The target is a Rap1a immunity protein domain-containing protein from a Gammaproteobacteria bacterium.

Target sequence: MRTALLLISLFFWSVGVDAQERPQVWDYGVKECRSFLAAFDGWESGVESGIAEYLRYRGWLSGLVTGLSLATDMDVLQGVEPDGALRRIRIYCDERPDDDYFTAVMNLMKQLNPPEN

Starting antibody Fv, numbered sequentially along each chain: VH: DVQLQESGPSLVKPSQTLSLTCSVTGDSINIKAWSWIRKFPGNRLEYMGYVRHADKTLYNPSLKSRISITRDTSKNQYYLDLNSVTTEDTATYYCANLALEYWGQGTLVTVSA VL: DIVLTQSPATLSVTPGNSVSLSCRASQSIDQDLHWYQQKSHESPRLLIKFANIRESGIPSRFSGSGSGTDFTLSINSVETEDFGMYFCQQSYTRLYTFGGGTKLEIK

Backbone model:
């Protein structure tokens, strides 16, 4: 009985099932920083299509932050407002236009929530 | 790791064009954003503008008719051109990245007859 | 357009004592304020970004605080290498502006 359970466990690890079945980043999180920068430019210049696209990036961020804050019972943005968070993400993205938006958002979260707070 | 170095003339006559080069090592300028800043006598700092990917620029409105910031990705260099200078343009000029984390050593440019 | 006013213009301090430097913005800039040190014949050095995040490699005696219009750079137990000019800078708008600076000098 215990020997059979051990063999089944080793089989799952050897085929890498965990890595292939993990949830992927979805929607605006997979867009590149250069696409976010274009939306930000449109937002700043008042172009309606850019404003709409900017708000989609902001909505994605807000949804992620809400979920993470509920799961951790803390404000993961540490009081930074969503538009302020997007201004910081824009600076990151200007330095890394090929990174995806999710990576830029997670970089901000790491800066705001260092491991030994 | 990333280093920036300004080069160009230290003396420019009034009404001429001030032209400076920033040479970047340790990173490619191709996809990132790059700034020019100047410090006047008396320690006043002024942000002049930037150039970023796709050659998009922002210029300080006080300079917009006189300033041009361009880049040459094949040389990993970007440039400042300031037209029609006066003695009030005498300053130490710095290049830096957009976030102002990495600065060049600065170059003093004197505008004098 | 956004004016940053630093005070005092000069601050004299004996090494080992603590000081606070002030930067006040003409309008709310959220937390989009950064602090730089510039010693004689050197380039500006980023100390604190976004009001309270210390740049990598900056000693822990430097800290920043504030939001909105009022910001403070604190230096606990000032060391001799800390003397020089200190500037604040805002990134709330793409056209960055700088404060007039505070000179920190030995008393």

Every structure here, and every rise, fall or lack of change in binding, is a computational estimate rather than a measurement.

The first candidate is light R94P, in CDR-L3. Arg94 forms salt bridges with target Asp41 and Glu44 but also lies against the like-charged Arg90. Predicted affinity is higher, and this becomes the incumbent. Proline keeps only a contact with Glu44, so relief from repulsion may outweigh the lost bridges in this setting.

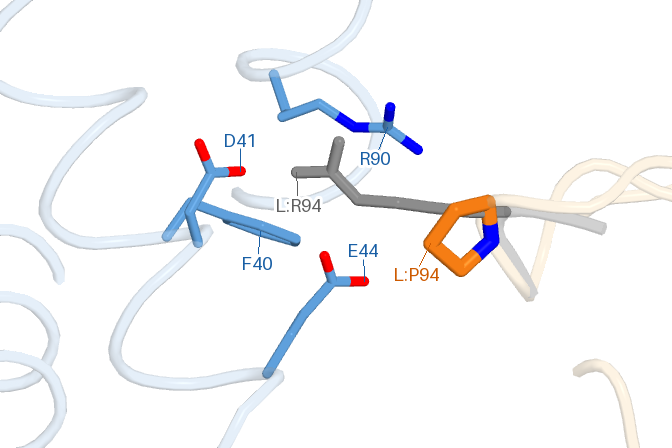
Light R94P beside target Asp41, Glu44 and Arg90, with the old side chain gray, the new one orange and target residues blue. Here and below, any dashes link polar atoms that lie close in one sampled model; the discussion ignores those that don't recur across predictions.

Light S91F, also in CDR-L3, replaces a serine that grazes target Arg90 and Ile91. Computed binding drops sharply. The complex cannot be modelled reliably, perhaps because the ring needs more room than the site offers.

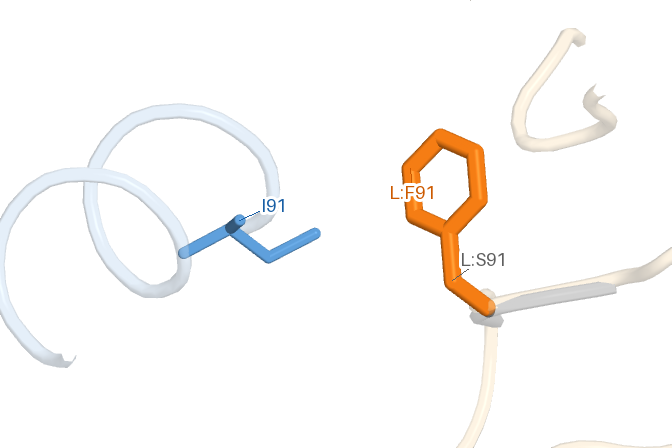
Light S91F near target Ile91, with the variant laid onto the earlier design's pose.

In CDR-L2, light F50P removes a ring resting against target Arg88 and Ile91. Predicted affinity is far lower, and no dependable binding arrangement emerges. Proline offers less nonpolar reach and may also distort the loop.

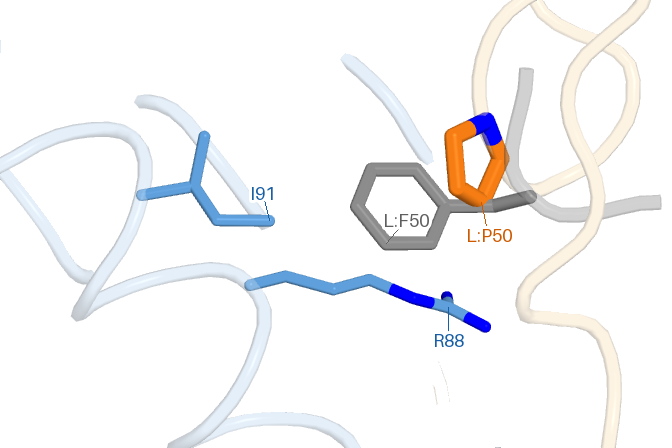
Light F50P with target Arg88 and Ile91.

Light D32E lengthens a CDR-L1 acid that forms a salt bridge with target Arg87. Computed binding goes down steeply. The placement of the antibody becomes uncertain; since the charge is unchanged, the site probably depends on aspartate's shorter reach.

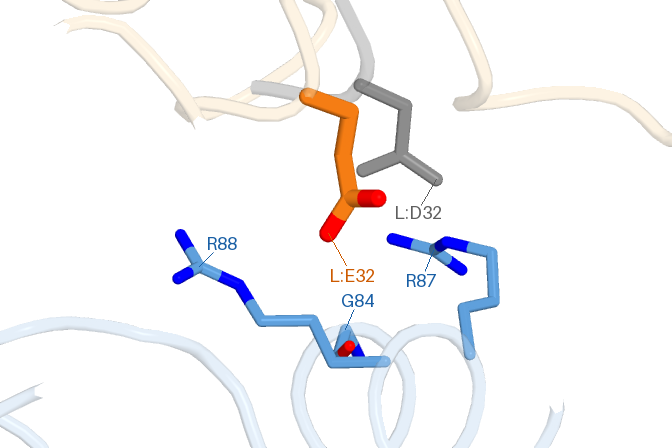
Light D32E with target Gly84, Arg87 and Arg88.

Light F50D puts an acid in place of the ring lying against target Arg88 and Ile91. The result is a much lower predicted affinity. Aspartate still touches Arg88 but loses Ile91, and new heavy-chain contacts with target Ile91 and Asp94 do not compensate. Despite the neighbouring arginine, this position seems to need nonpolar surface.

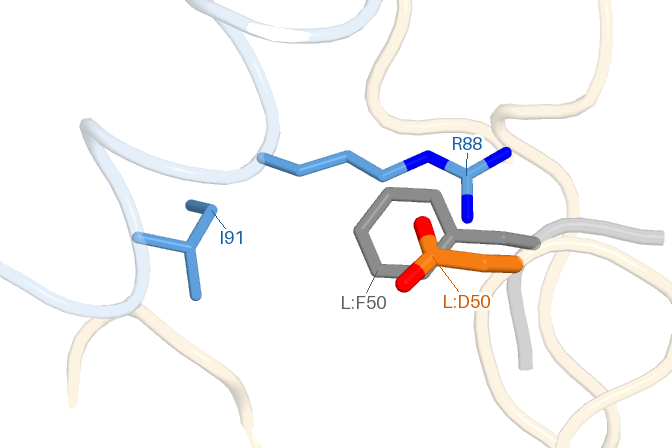
Light F50D with target Arg88 and Ile91.

Heavy R52H changes a CDR-H2 arginine that, in the incumbent, bridges target Asp41 and Asp94. Computed binding goes down. Histidine only brushes Leu37 and Asp94, and is probably too short and too weakly charged to span the two acids.

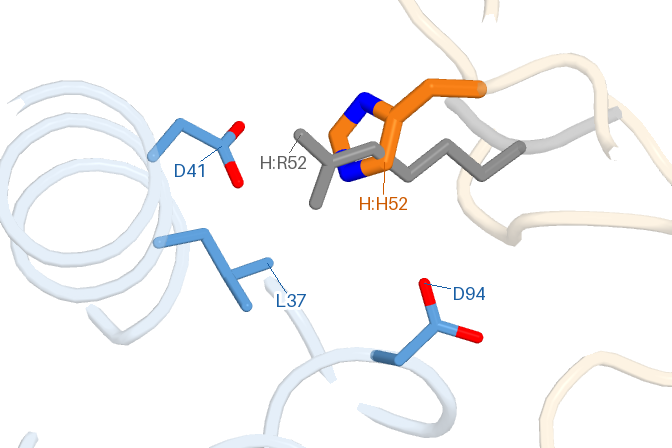
Heavy R52H with target Leu37, Asp41 and Asp94.

Light S91A strips the hydroxyl from the serine at the edge of target Arg90 and Ile91. Predicted affinity is lower. Alanine makes only a glancing contact with Arg87. The contacts do not explain the loss, though the hydroxyl might support the loop's shape.

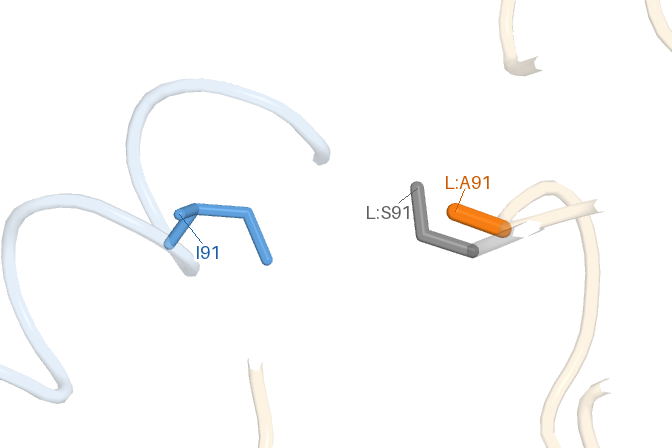
Light S91A near target Ile91.

Heavy K32Y edits a CDR-H1 lysine that lies against target Glu95. Computed binding goes up substantially, making this the new incumbent. Tyr32 rests on target Pro97 and forms a backbone-to-backbone hydrogen bond with Glu95. Heavy Ile31 shifts from Pro97 to Glu95, heavy Ala33 also meets Glu95, and light Pro94 loosens from Glu44. The ring probably seats the loop where the target helix ends, and losing a positive charge near target Arg96 may help too.

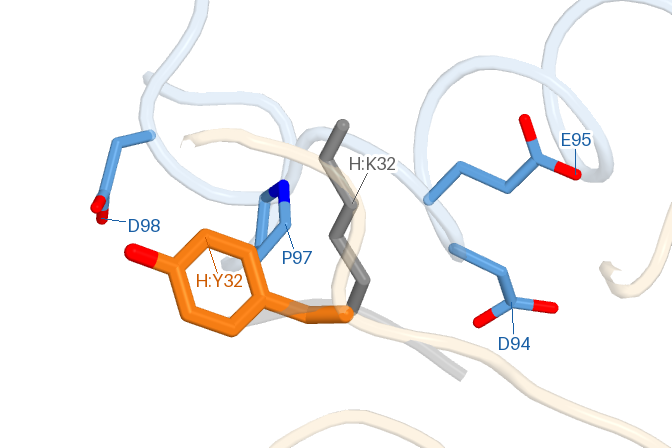
Heavy K32Y with target Asp94, Glu95, Pro97 and Asp98.

Next door, heavy A33V enlarges an alanine tucked against target Asp94 and Glu95. The candidate has lower predicted affinity. Valine keeps only Asp94, and the backbone bond from Tyr32 disappears, while heavy His53 trades its Leu37 contact for a hydrogen bond to Arg34. The branched side chain likely nudges the loop away.

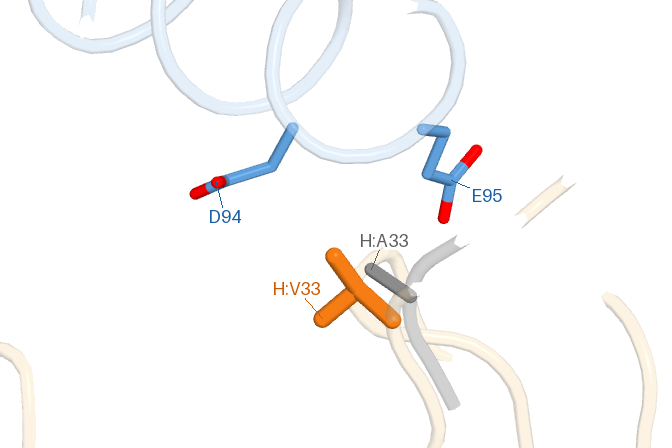
Heavy A33V with target Asp94 and Glu95.

Heavy I31D makes an acid of the CDR-H1 isoleucine touching target Glu95. Computed binding falls a long way. Aspartate merely skims the stretch from Asp94 to Pro97, the Tyr32 backbone bond breaks, and heavy Ala33 and Leu98 lose their contacts with Glu95. Lost nonpolar packing and repulsion from the target's acids are both plausible causes.

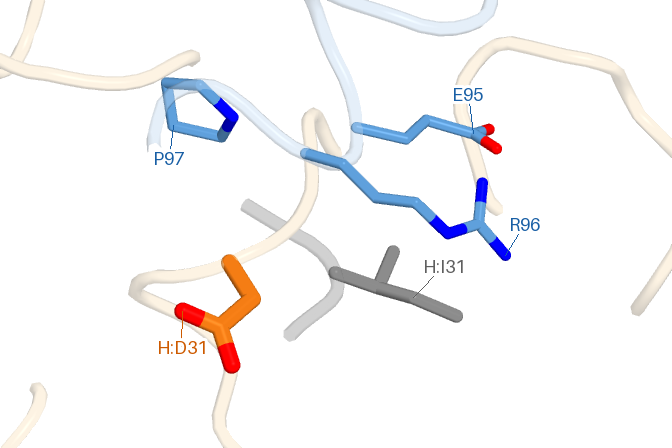
Heavy I31D with target Glu95, Arg96 and Pro97.

Heavy H53Y swaps the CDR-H2 ring that contacts target Leu37 and Pro97. Predicted affinity is essentially unchanged, so the incumbent keeps histidine. Tyrosine preserves both contacts and adds a hydrogen bond to Asp41. That bond may add little because heavy Arg52 and Lys56 already engage this acid.

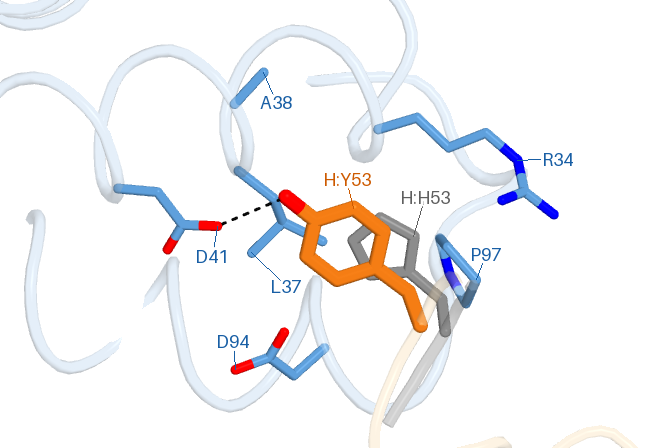
Heavy H53Y with target Arg34, Leu37, Asp41 and Pro97.

Light S91G removes a side chain that now only brushes target Ile91. Down goes computed binding. Glycine makes no lasting contact with the target. Together with the alanine result, this suggests that serine has a structural role that its sparse contacts do not reveal.

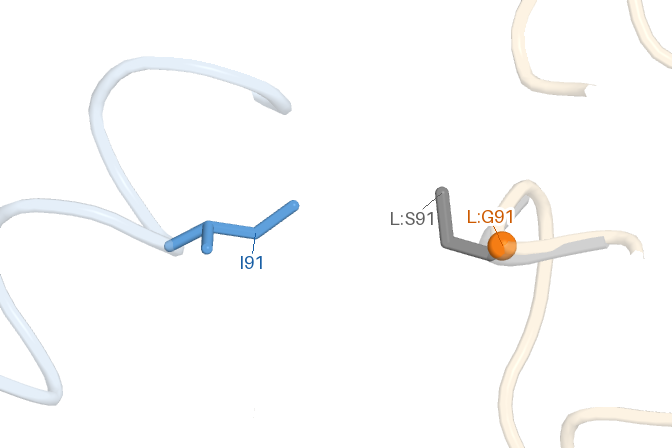
Light S91G near target Ile91.

Heavy I31F places an aromatic ring where isoleucine meets target Glu95. Predicted affinity is markedly lower. Phenylalanine sits loosely along Asp94 to Asp98. Tyr32 loses both its backbone bond and Pro97, and a new hydrogen bond from heavy Tyr50 to target Arg90 does not make up for it. As aspartate also disrupts this loop, isoleucine's shape seems to matter beyond its hydrophobicity.

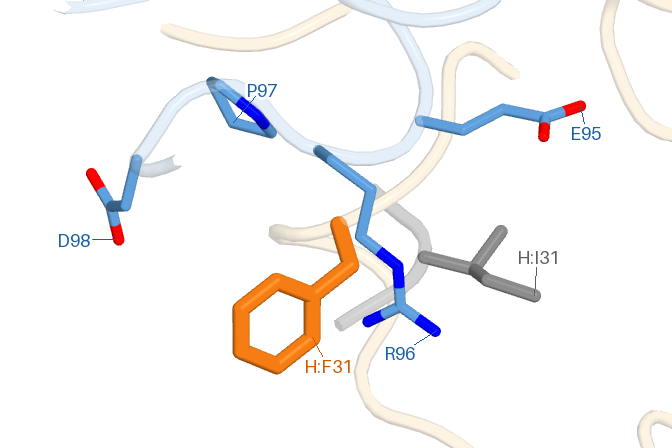
Heavy I31F with target Glu95, Arg96, Pro97 and Asp98.

Light P94R restores the original arginine in place of a proline that now hardly reaches target Glu44. Computed binding goes up, and the candidate takes over as incumbent. Arginine bridges target Asp41, Glu44 and now Asp94 as well. It still lies close to Arg90, but heavy Arg52 no longer does. With Tyr32 present, the extra bridge may tip the balance, which would explain why the preference here reverses.

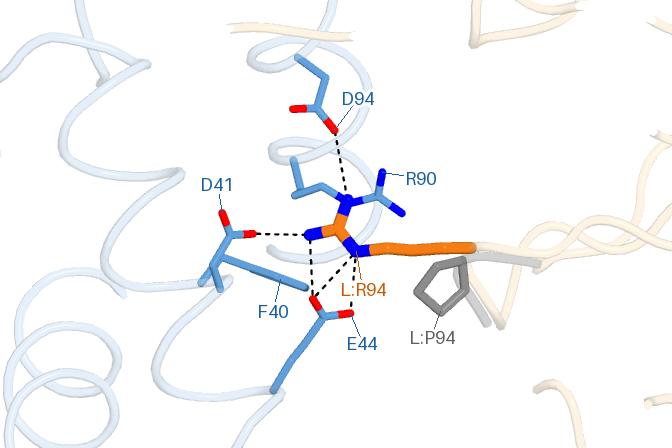
Light P94R with target Asp41, Glu44, Arg90 and Asp94.

Light S91W brings the largest side chain to the serine position bordering target Ile91. Predicted affinity is far lower. Tryptophan does press against Arg87, Arg88 and Ile91, but added contact need not mean a better fit. As with phenylalanine, crowding is the likely cost.

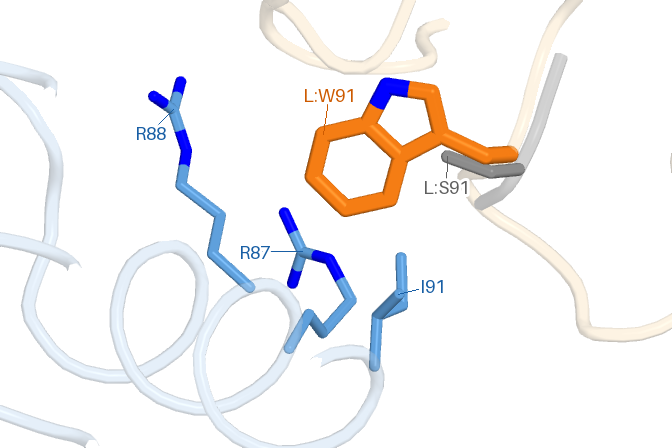
Light S91W with target Arg87, Arg88 and Ile91.

Light F50L exchanges the ring lying along target Arg88 for an aliphatic side chain. Computed binding holds about level, and phenylalanine stays. Leucine retains Arg88, while light His34 gains a hydrogen bond to it, light Ile53 reaches target Leu112 and heavy Leu98 meets target Ile91. Set beside proline and aspartate, this suggests that a sizeable nonpolar group suffices, aromatic or not.

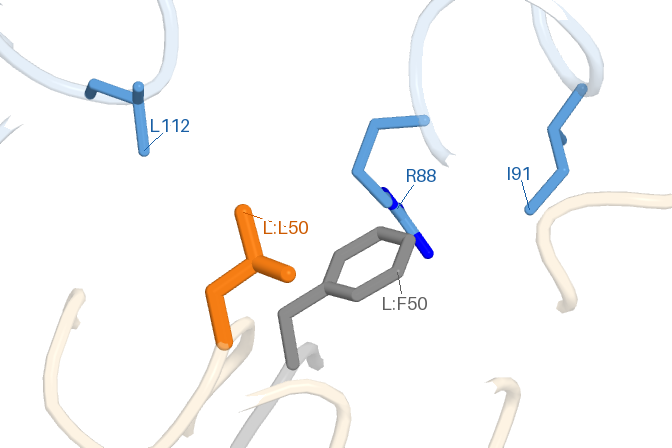
Light F50L with target Arg88, Ile91 and Leu112.

The best design is the last incumbent: VH: DVQLQESGPSLVKPSQTLSLTCSVTGDSINIYAWSWIRKFPGNRLEYMGYVRHADKTLYNPSLKSRISITRDTSKNQYYLDLNSVTTEDTATYYCANLALEYWGQGTLVTVSA VL: DIVLTQSPATLSVTPGNSVSLSCRASQSIDQDLHWYQQKSHESPRLLIKFANIRESGIPSRFSGSGSGTDFTLSINSVETEDFGMYFCQQSYTRLYTFGGGTKLEIK

With light Arg94 restored, it differs from the start only by heavy K32Y. Its predicted affinity is far higher, and its interface is modelled with confidence.

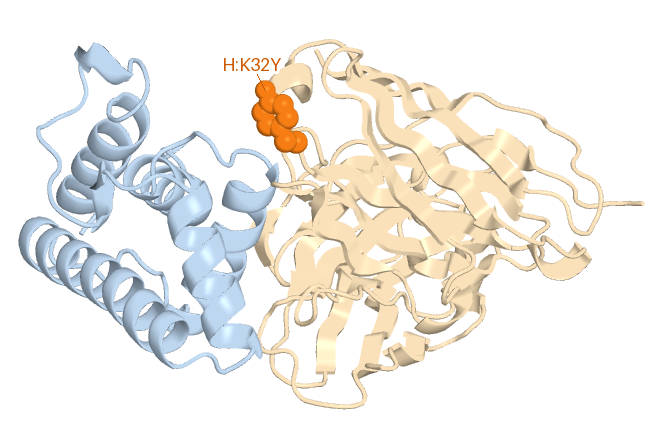
The whole final complex, with the target pale blue, the binder pale orange and the side chain that differs from the start as orange spheres.

The predictions favor a close fit around target Asp94, Glu95 and Pro97: isoleucine at heavy 31, tyrosine at heavy 32 and a small alanine at heavy 33. Heavy Asn97, Leu98 and Ala99 add hydrogen bonds to Glu95, though they go unedited. The acidic patch of target Asp41, Glu44 and Asp94 suits long positive side chains, namely heavy Arg52, the untested heavy Lys56 and, once Tyr32 is present, light Arg94. Heavy 53 accepts histidine or tyrosine against target Leu37 and Pro97.

On the basic side, target Arg87 pairs with light Asp30 and Asp32, and Arg88 suits phenylalanine or leucine at light 50. The predictions argue against lengthening light Asp32, placing proline or aspartate at light 50, shrinking or enlarging light Ser91, and any CDR-H1 edit that breaks the backbone hydrogen bond to target Glu95.